# Mutating a minibinder against a DUF2383 domain-containing protein

The starting design is a helical, 64-residue minibinder that lies across the helices of a DUF2383 domain-containing protein from Bacillota. Nothing was tested at the bench: all structures and effects on binding are computed.

Target: MNNKDNVVIEELNSLLEGNYMAIHGYERYIQHVKDPNIKKELQRIQQEHKQNSALIAERIQNLGGVPVDGPGFMGSMAEVMNKFKGTSDDTEFILKDAAESENKGIKMAEELVRGDLDDESRKVVEKILDVNRKHVSQLNNLLQ

Starting design: MSEEERRRARNLRLVRLFWDESINLTPEMLEEIKAYLEEVKDDPKLAGVAEAMIIHIEETLAAR

Here is the predicted structure of the unmutated complex.
Amino acid sequence: MNNKDNVVIEELNSLLEGNYMAIHGYERYIQHVKDPNIKKELQRIQQEHKQNSALIAERIQNLGGVPVDGPGFMGSMAEVMNKFKGTSDDTEFILKDAAESENKGIKMAEELVRGDLDDESRKVVEKILDVNRKHVSQLNNLLQ
Amino acid sequence: MSEEERRRARNLRLVRLFWDESINLTPEMLEEIKAYLEEVKDDPKLAGVAEAMIIHIEETLAAR
């Protein structure tokens, strides 16, 4: 394992932390949303983030790294942000917050794809990116 | 670049990406948040995030 693999492992673990943050965020949304059809869609999205977390973790293992087991730095940052931002159980607020968070994850994944990734890591990040783009479309449709 | 320097650069990059709402915060609110971060920066759980967010706040205030 070389320095390049170590850098890729660090970047993938940052992406994994963000995905754990998303899973925890969707848990909060699911617990507060009242519309059963919206709840069902949020549950599907959360499941896809769980599936993506497993893919990222496996790629990290195959690079010789150790996958993180929680939101880490991303979780601590969210904790500070939420302290001063507040929260709302309003459905429109929840859907907009989720879409905004997904868009930030897209930007993170786009930066990784433009970077120096091996082919297998690139395939994983591109799948994550496609899934997150699908989530934004789903969330925007619910906002209509 | 050392491991520590790479980690600090990564942390700052993540703050810039994920806390872009800070552009809409008043200087008074940014100073209030900075004061909180200064209080918690000795907490090992929050030290890295506090360092990065303080730098970002200072950059935001200076860019006015």

On binder helix 1, Arg6 and Arg13 pair with target glutamates, while Leu14, Val15, Leu17 and Phe18 cover a hydrophobic patch around target Phe73, Met74, Met77 and Met108. Binder helices 3 and 4 rest along the target from Phe73 to Phe84. Each mutant is compared with the template, the best design so far.

## L46V

Q: What does L46V do in a binder loop?

A: Predicted affinity decreases. Leu46 grazes target Ser76 and Glu79, while the shorter valine reaches only Ser76. Such faint contacts do not explain the loss.

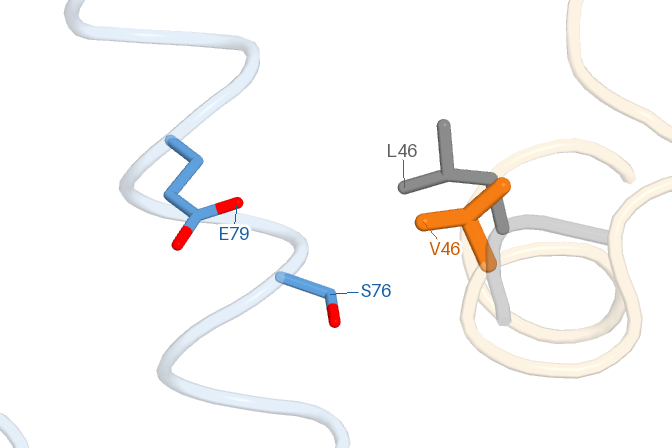
L46V beside target Ser76 and Glu79, with the old side chain gray, the new one orange and target residues blue. In every panel, a dashed line is a polar contact in that particular model; the description keeps to bonds found in a majority of the models.

## R10H and L17D

Q: How does helix 1 respond to R10H with L17D?

A: The mutant greatly underperforms in silico and cannot be placed reliably. Arg10 normally hydrogen-bonds to target Ser14, and Leu17 lies against target Lys107 and Met108. A carboxylate beside methionine may be costly, but either mutation could be responsible.

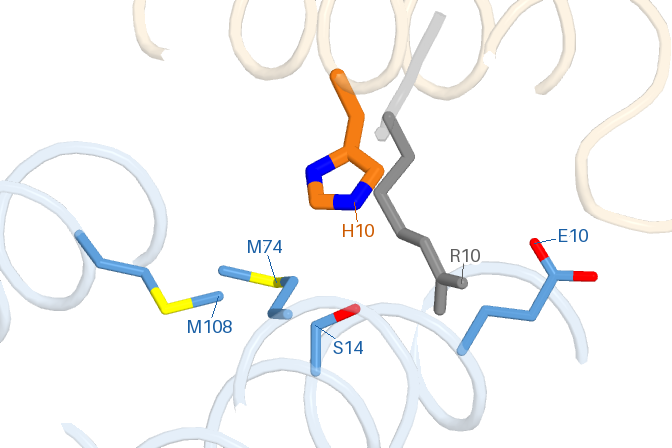
R10H with target Glu10, Ser14, Met74 and Met108.

## E21H, M29W, A52V and M53W

Q: What follows from combining E21H, M29W, A52V and M53W?

A: Predicted affinity decreases sharply, and the binding position becomes uncertain. Histidine removes the charge that pairs Glu21 with target Lys104. The other mutations add bulk near target Phe84, Phe73 and Val80, possibly crowding the interface.

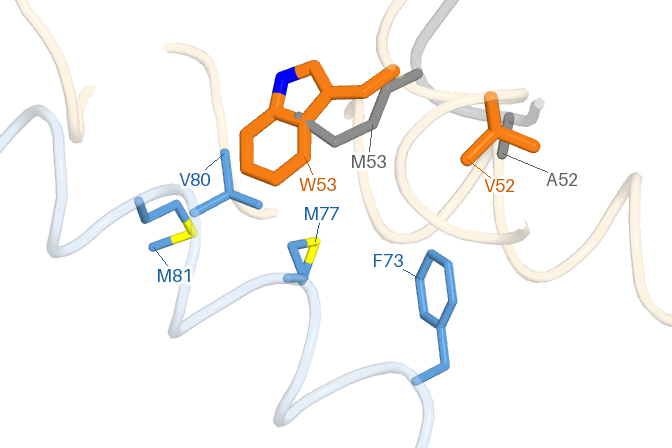
M53W and A52V with target Phe73, Met77, Val80 and Met81.

## I33F

Q: How does I33F in helix 3 fare?

A: It underperforms in silico by a wide margin. Ile33 touches target Phe84. Phenylalanine reaches target Val80 too, but binder Tyr36 loses its hold on both, suggesting that the new ring displaces a useful neighbor.

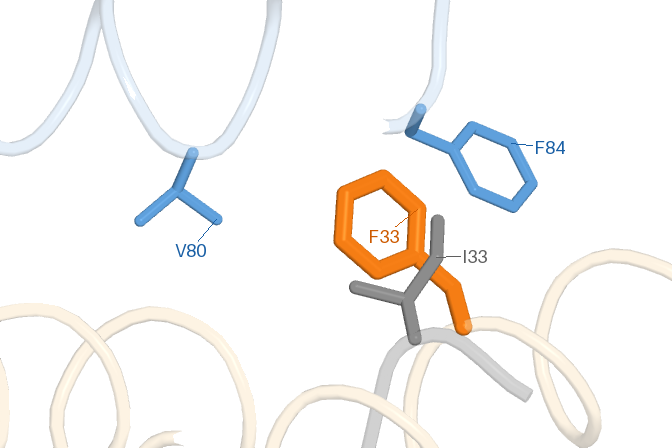
I33F beside target Val80 and Phe84.

## F18W

Q: What happens with F18W in helix 1?

A: Predicted affinity increases, and this mutant becomes the template. Tryptophan keeps phenylalanine's contacts with target Met21, Met74, Met77, Lys104 and Met108, including a backbone hydrogen bond to Lys104, and adds Ser101 and Gly105. The larger ring probably fills this methionine-lined pocket more completely, although binder Glu21 loses its salt bridge to Lys104.

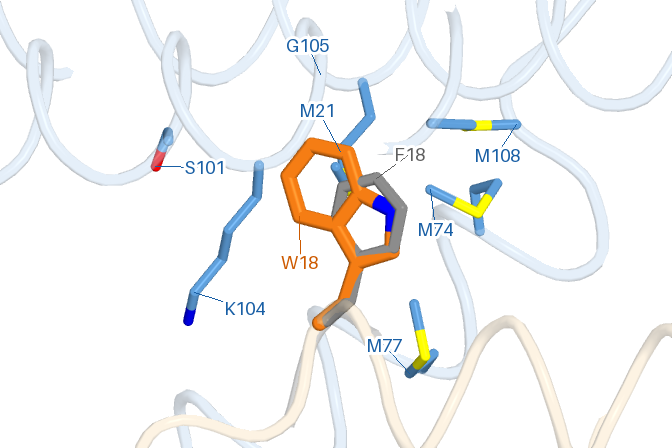
F18W among target Met21, Met74, Met77, Ser101, Lys104, Gly105 and Met108.

## E3K, L14N, E32R and G48E

Q: What do E3K, L14N, E32R and G48E do together?

A: They outperform the template in silico, and all are carried forward. Lys3 removes a like-charge pairing with target Glu10. Asn14 trades leucine's contacts with target Phe73 and Met108 for a hydrogen bond to target Ser14, while still touching Met74. Arg32 now brushes target Phe84, and Glu48 leans on Phe73, which glycine hardly reached. No mutation can be credited individually.

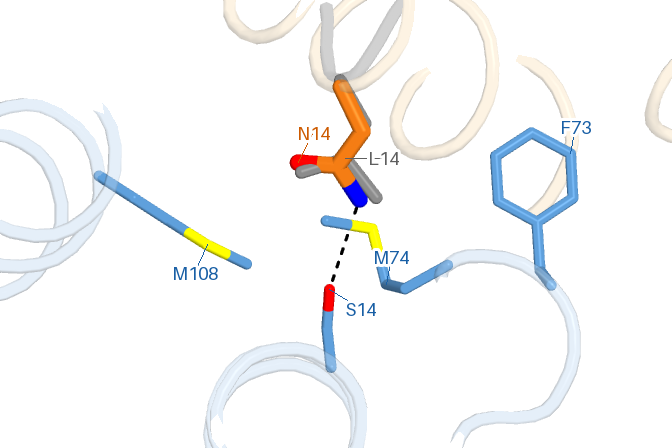
L14N with target Ser14, Phe73, Met74 and Met108.

## W19H and L46K

Q: How do the loop mutations W19H and L46K fare?

A: Predicted affinity decreases. Lys46 gains a salt bridge to target Glu79, but His19 gives up tryptophan's contact with target Met81, and binder residues 18 and 19 both lose backbone hydrogen bonds to target Lys104. These losses may outweigh the new charge pair.

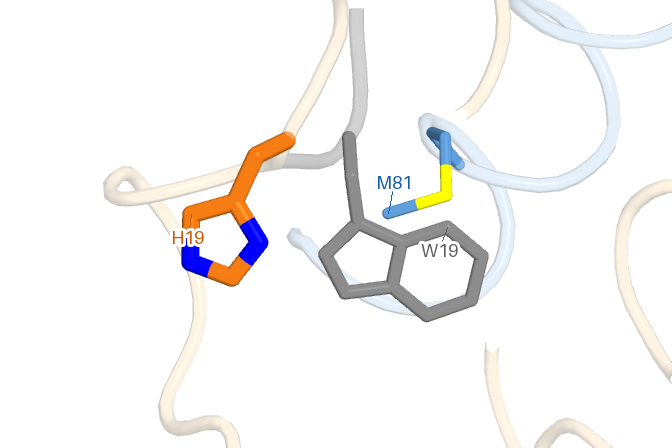
W19H beside target Met81.

## L46G

Q: What if L46G removes this loop side chain altogether?

A: Predicted affinity is essentially unchanged, so the template stays. Leucine's glancing contacts with target Ser76 and Val80 disappear, suggesting that they contribute little.

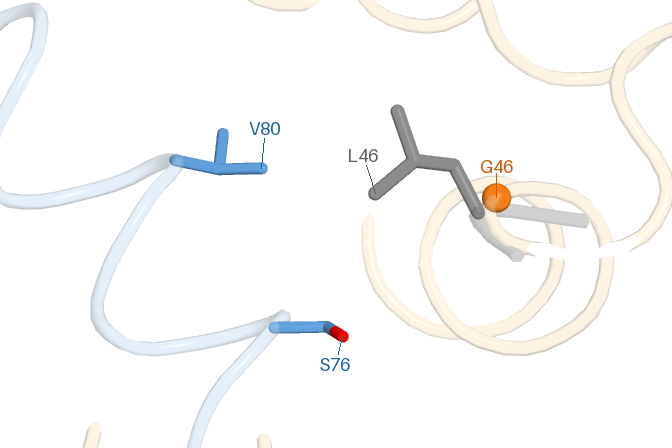
L46G near target Ser76 and Val80.

## M29L

Q: What is the effect of M29L in helix 3?

A: The mutant roughly matches the template in silico and is not kept. Both hydrophobic side chains only skim target Phe84.

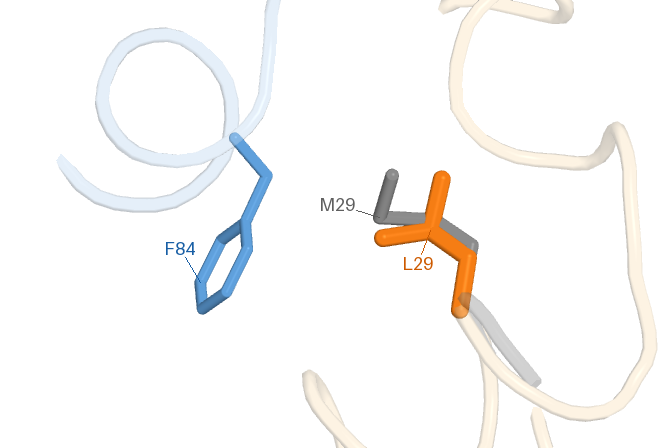
M29L beside target Phe84.

## N11L and M29Q

Q: What comes of pairing N11L with M29Q?

A: The pair underperforms in silico. Leu11 meets target Phe73 as asparagine does, while polar Gln29 loses the light touch on target Phe84. Binder Arg10 also loses its salt bridge to target Glu11, but other contacts form, leaving the cause unclear.

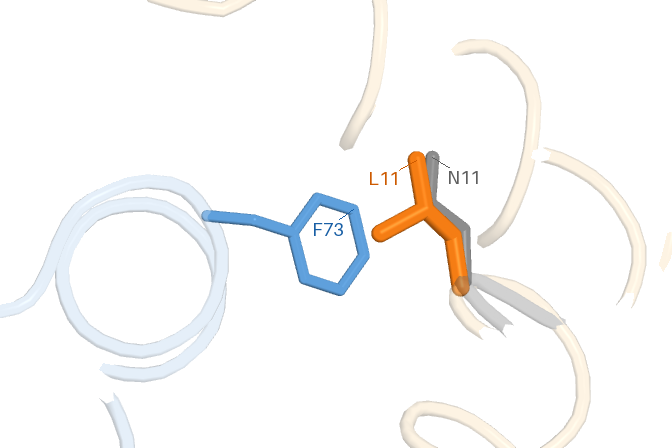
N11L beside target Phe73.

## N14E

Q: What does N14E do in helix 1?

A: Predicted affinity decreases. Like asparagine, glutamate hydrogen-bonds to target Ser14 and touches target Met74, so its contacts do not explain the difference. A charge may be harder to strip of water at the edge of the hydrophobic patch.

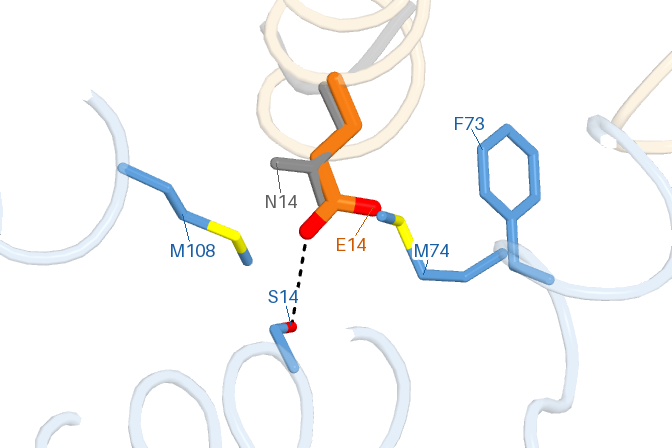
N14E with target Ser14, Phe73, Met74 and Met108.

## N14D, Y36F, L46V and A52E

Q: How does a mutant with N14D, Y36F, L46V and A52E compare?

A: It underperforms severely in silico, with no dependable placement. Negative charges replace Asn14, near target Met74, and Ala52, near target Phe73. Tyr36 loses its hydroxyl and the peripheral Leu46 is shortened. The charges are plausible causes, though neither is tested alone.

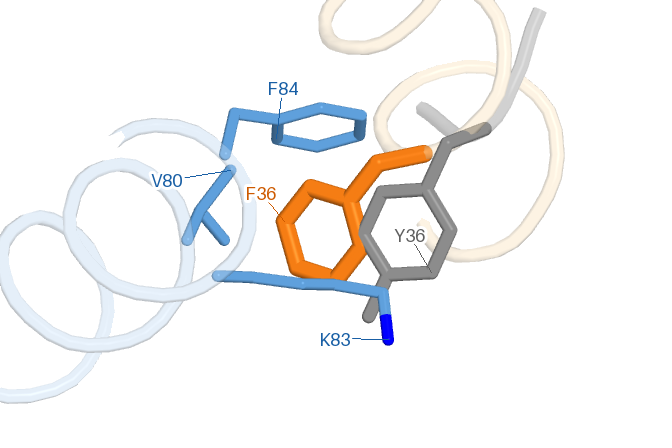
Y36F, laid onto the template's pose, with target Val80, Lys83 and Phe84.

## I23L and M29L

Q: What happens when I23L in helix 2 accompanies M29L?

A: Predicted affinity increases, and both enter the template. Leu23 sits against target Met81, Phe84 and Lys85, as isoleucine does, and residue 29 still just grazes Phe84. Since M29L alone is neutral, I23L probably makes the difference. Its branching may fit better, and binder Leu37 and Met53 now reach target Val80 and Met77, respectively.

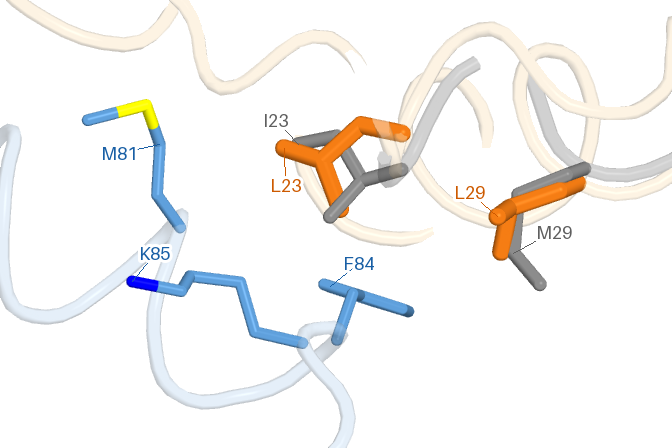
I23L and M29L with target Met81, Phe84 and Lys85.

## R6K, R10Q, L17M and V49T

Q: What results from R6K, R10Q, L17M and V49T?

A: Predicted affinity decreases steeply. Lys6 and Gln10 make no lasting contact, giving up the arginines' salt bridges in the target's Glu10 and Glu11 patch, and binder Arg13 loses its bridges too. Met17 lets go of target Lys107, and Thr49 of target Phe73. The broken charge network is a likely contributor.

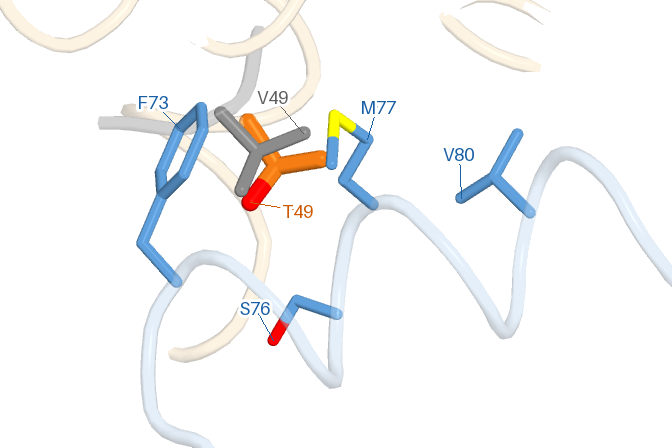
V49T with target Phe73, Ser76, Met77 and Val80.

## N11A, N14K, L29R and Y36P

Q: Where do N11A, N14K, L29R and Y36P lead?

A: This combination heavily underperforms in silico. Ala11 still touches target Phe73, Lys14 swaps the hydrogen bond to target Ser14 for a salt bridge to target Glu17, and Arg29 hydrogen-bonds to the backbone of target Phe84. Pro36, however, loses tyrosine's contacts with target Val80 and Lys83 and may distort helix 3.

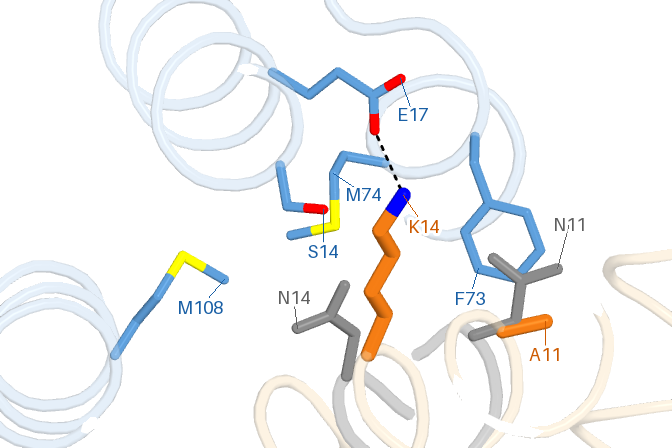
N14K and N11A with target Ser14, Glu17, Phe73, Met74 and Met108.

## L17I, D20P, Y36L and E48R

Q: How does the binder take L17I, D20P, Y36L and E48R?

A: Its predicted affinity decreases. Ile17 and Pro20 gain contact with target Lys104, and Arg48 stays on target Phe73. But Asp20's salt bridge to target Lys85 is gone, and Leu36 only brushes target Phe84, where tyrosine spreads broadly. Either loss could matter.

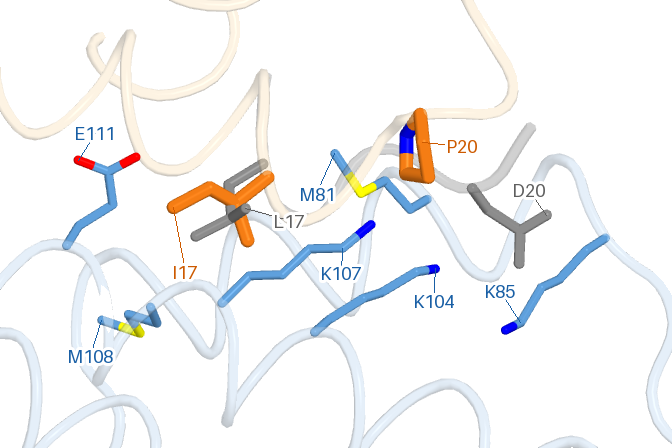
L17I and D20P with target Met81, Lys85, Lys104, Lys107 and Met108.

## W18Y, Y36W, A52F and M53N

Q: What about W18Y, Y36W, A52F and M53N?

A: The mutant strongly underperforms in silico. Trp36 keeps tyrosine's partners, and Phe52 settles against target Phe73. Tyr18, however, loses much of the pocket, including target Met21, Met74 and Met108, while Asn53 loses target Val80. Poorer pocket filling is a reasonable but unproven explanation.

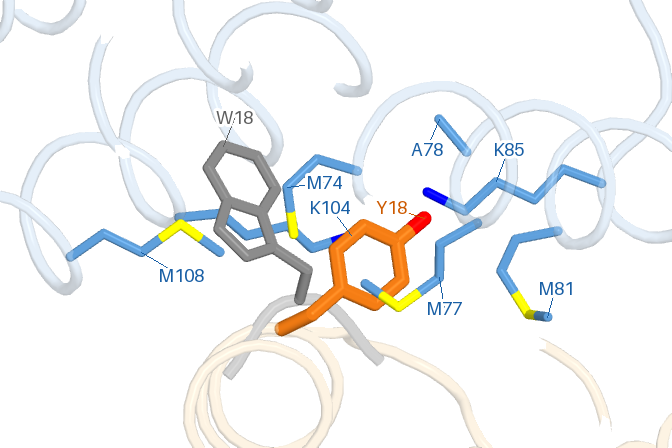
W18Y among target Met74, Met77, Met81, Lys104 and Met108.

## Y36I

Q: What does Y36I do by itself in helix 3?

A: Predicted affinity decreases. Tyrosine spans target Val80, Lys83 and Phe84, whereas isoleucine reaches only Phe84. The shorter, branched side chain appears unable to cover this surface.

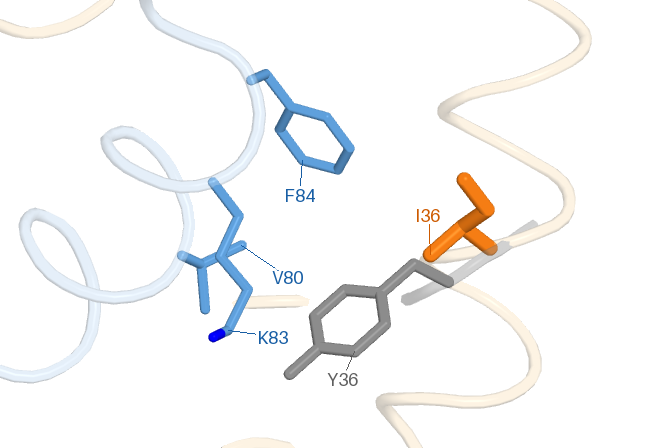
Y36I with target Val80, Lys83 and Phe84.

## The final design

The best design carries E3K, L14N, F18W, I23L, M29L, E32R and G48E. It far outperforms the starting design in silico, and its interface is modelled with confidence.

Final sequence: MSKEERRRARNLRNVRLWWDESLNLTPELLERIKAYLEEVKDDPKLAEVAEAMIIHIEETLAAR

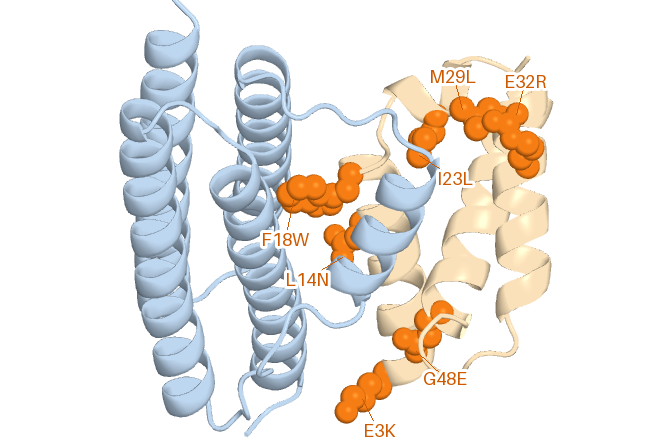
The final complex, with the target pale blue, the binder pale orange and side chains that differ from the start as orange spheres.

## What this target wants

The predictions favor tryptophan at binder position 18, filling the target's methionine-rich pocket, with hydrophobic Val15 and Leu17 nearby. They also favor keeping Arg6, Arg10 and Arg13 opposite target Glu10, Glu11 and Glu111, although that evidence comes from contacts and combined mutations. At binder position 14, neutral asparagine is preferred to glutamate, and every mutant with a charge there underperforms in silico.

Along target Val80 to Lys85, the predictions favor leucine at binder position 23, isoleucine over phenylalanine at 33, and tyrosine's broad ring at 36. Binder Val49 and Met53 continue this hydrophobic face, while positions 29 and 46 are peripheral, though not freely interchangeable.

The computed results argue against charge in the hydrophobic patch, bulk that displaces binder Tyr36, and smaller side chains at binder positions 18 and 36.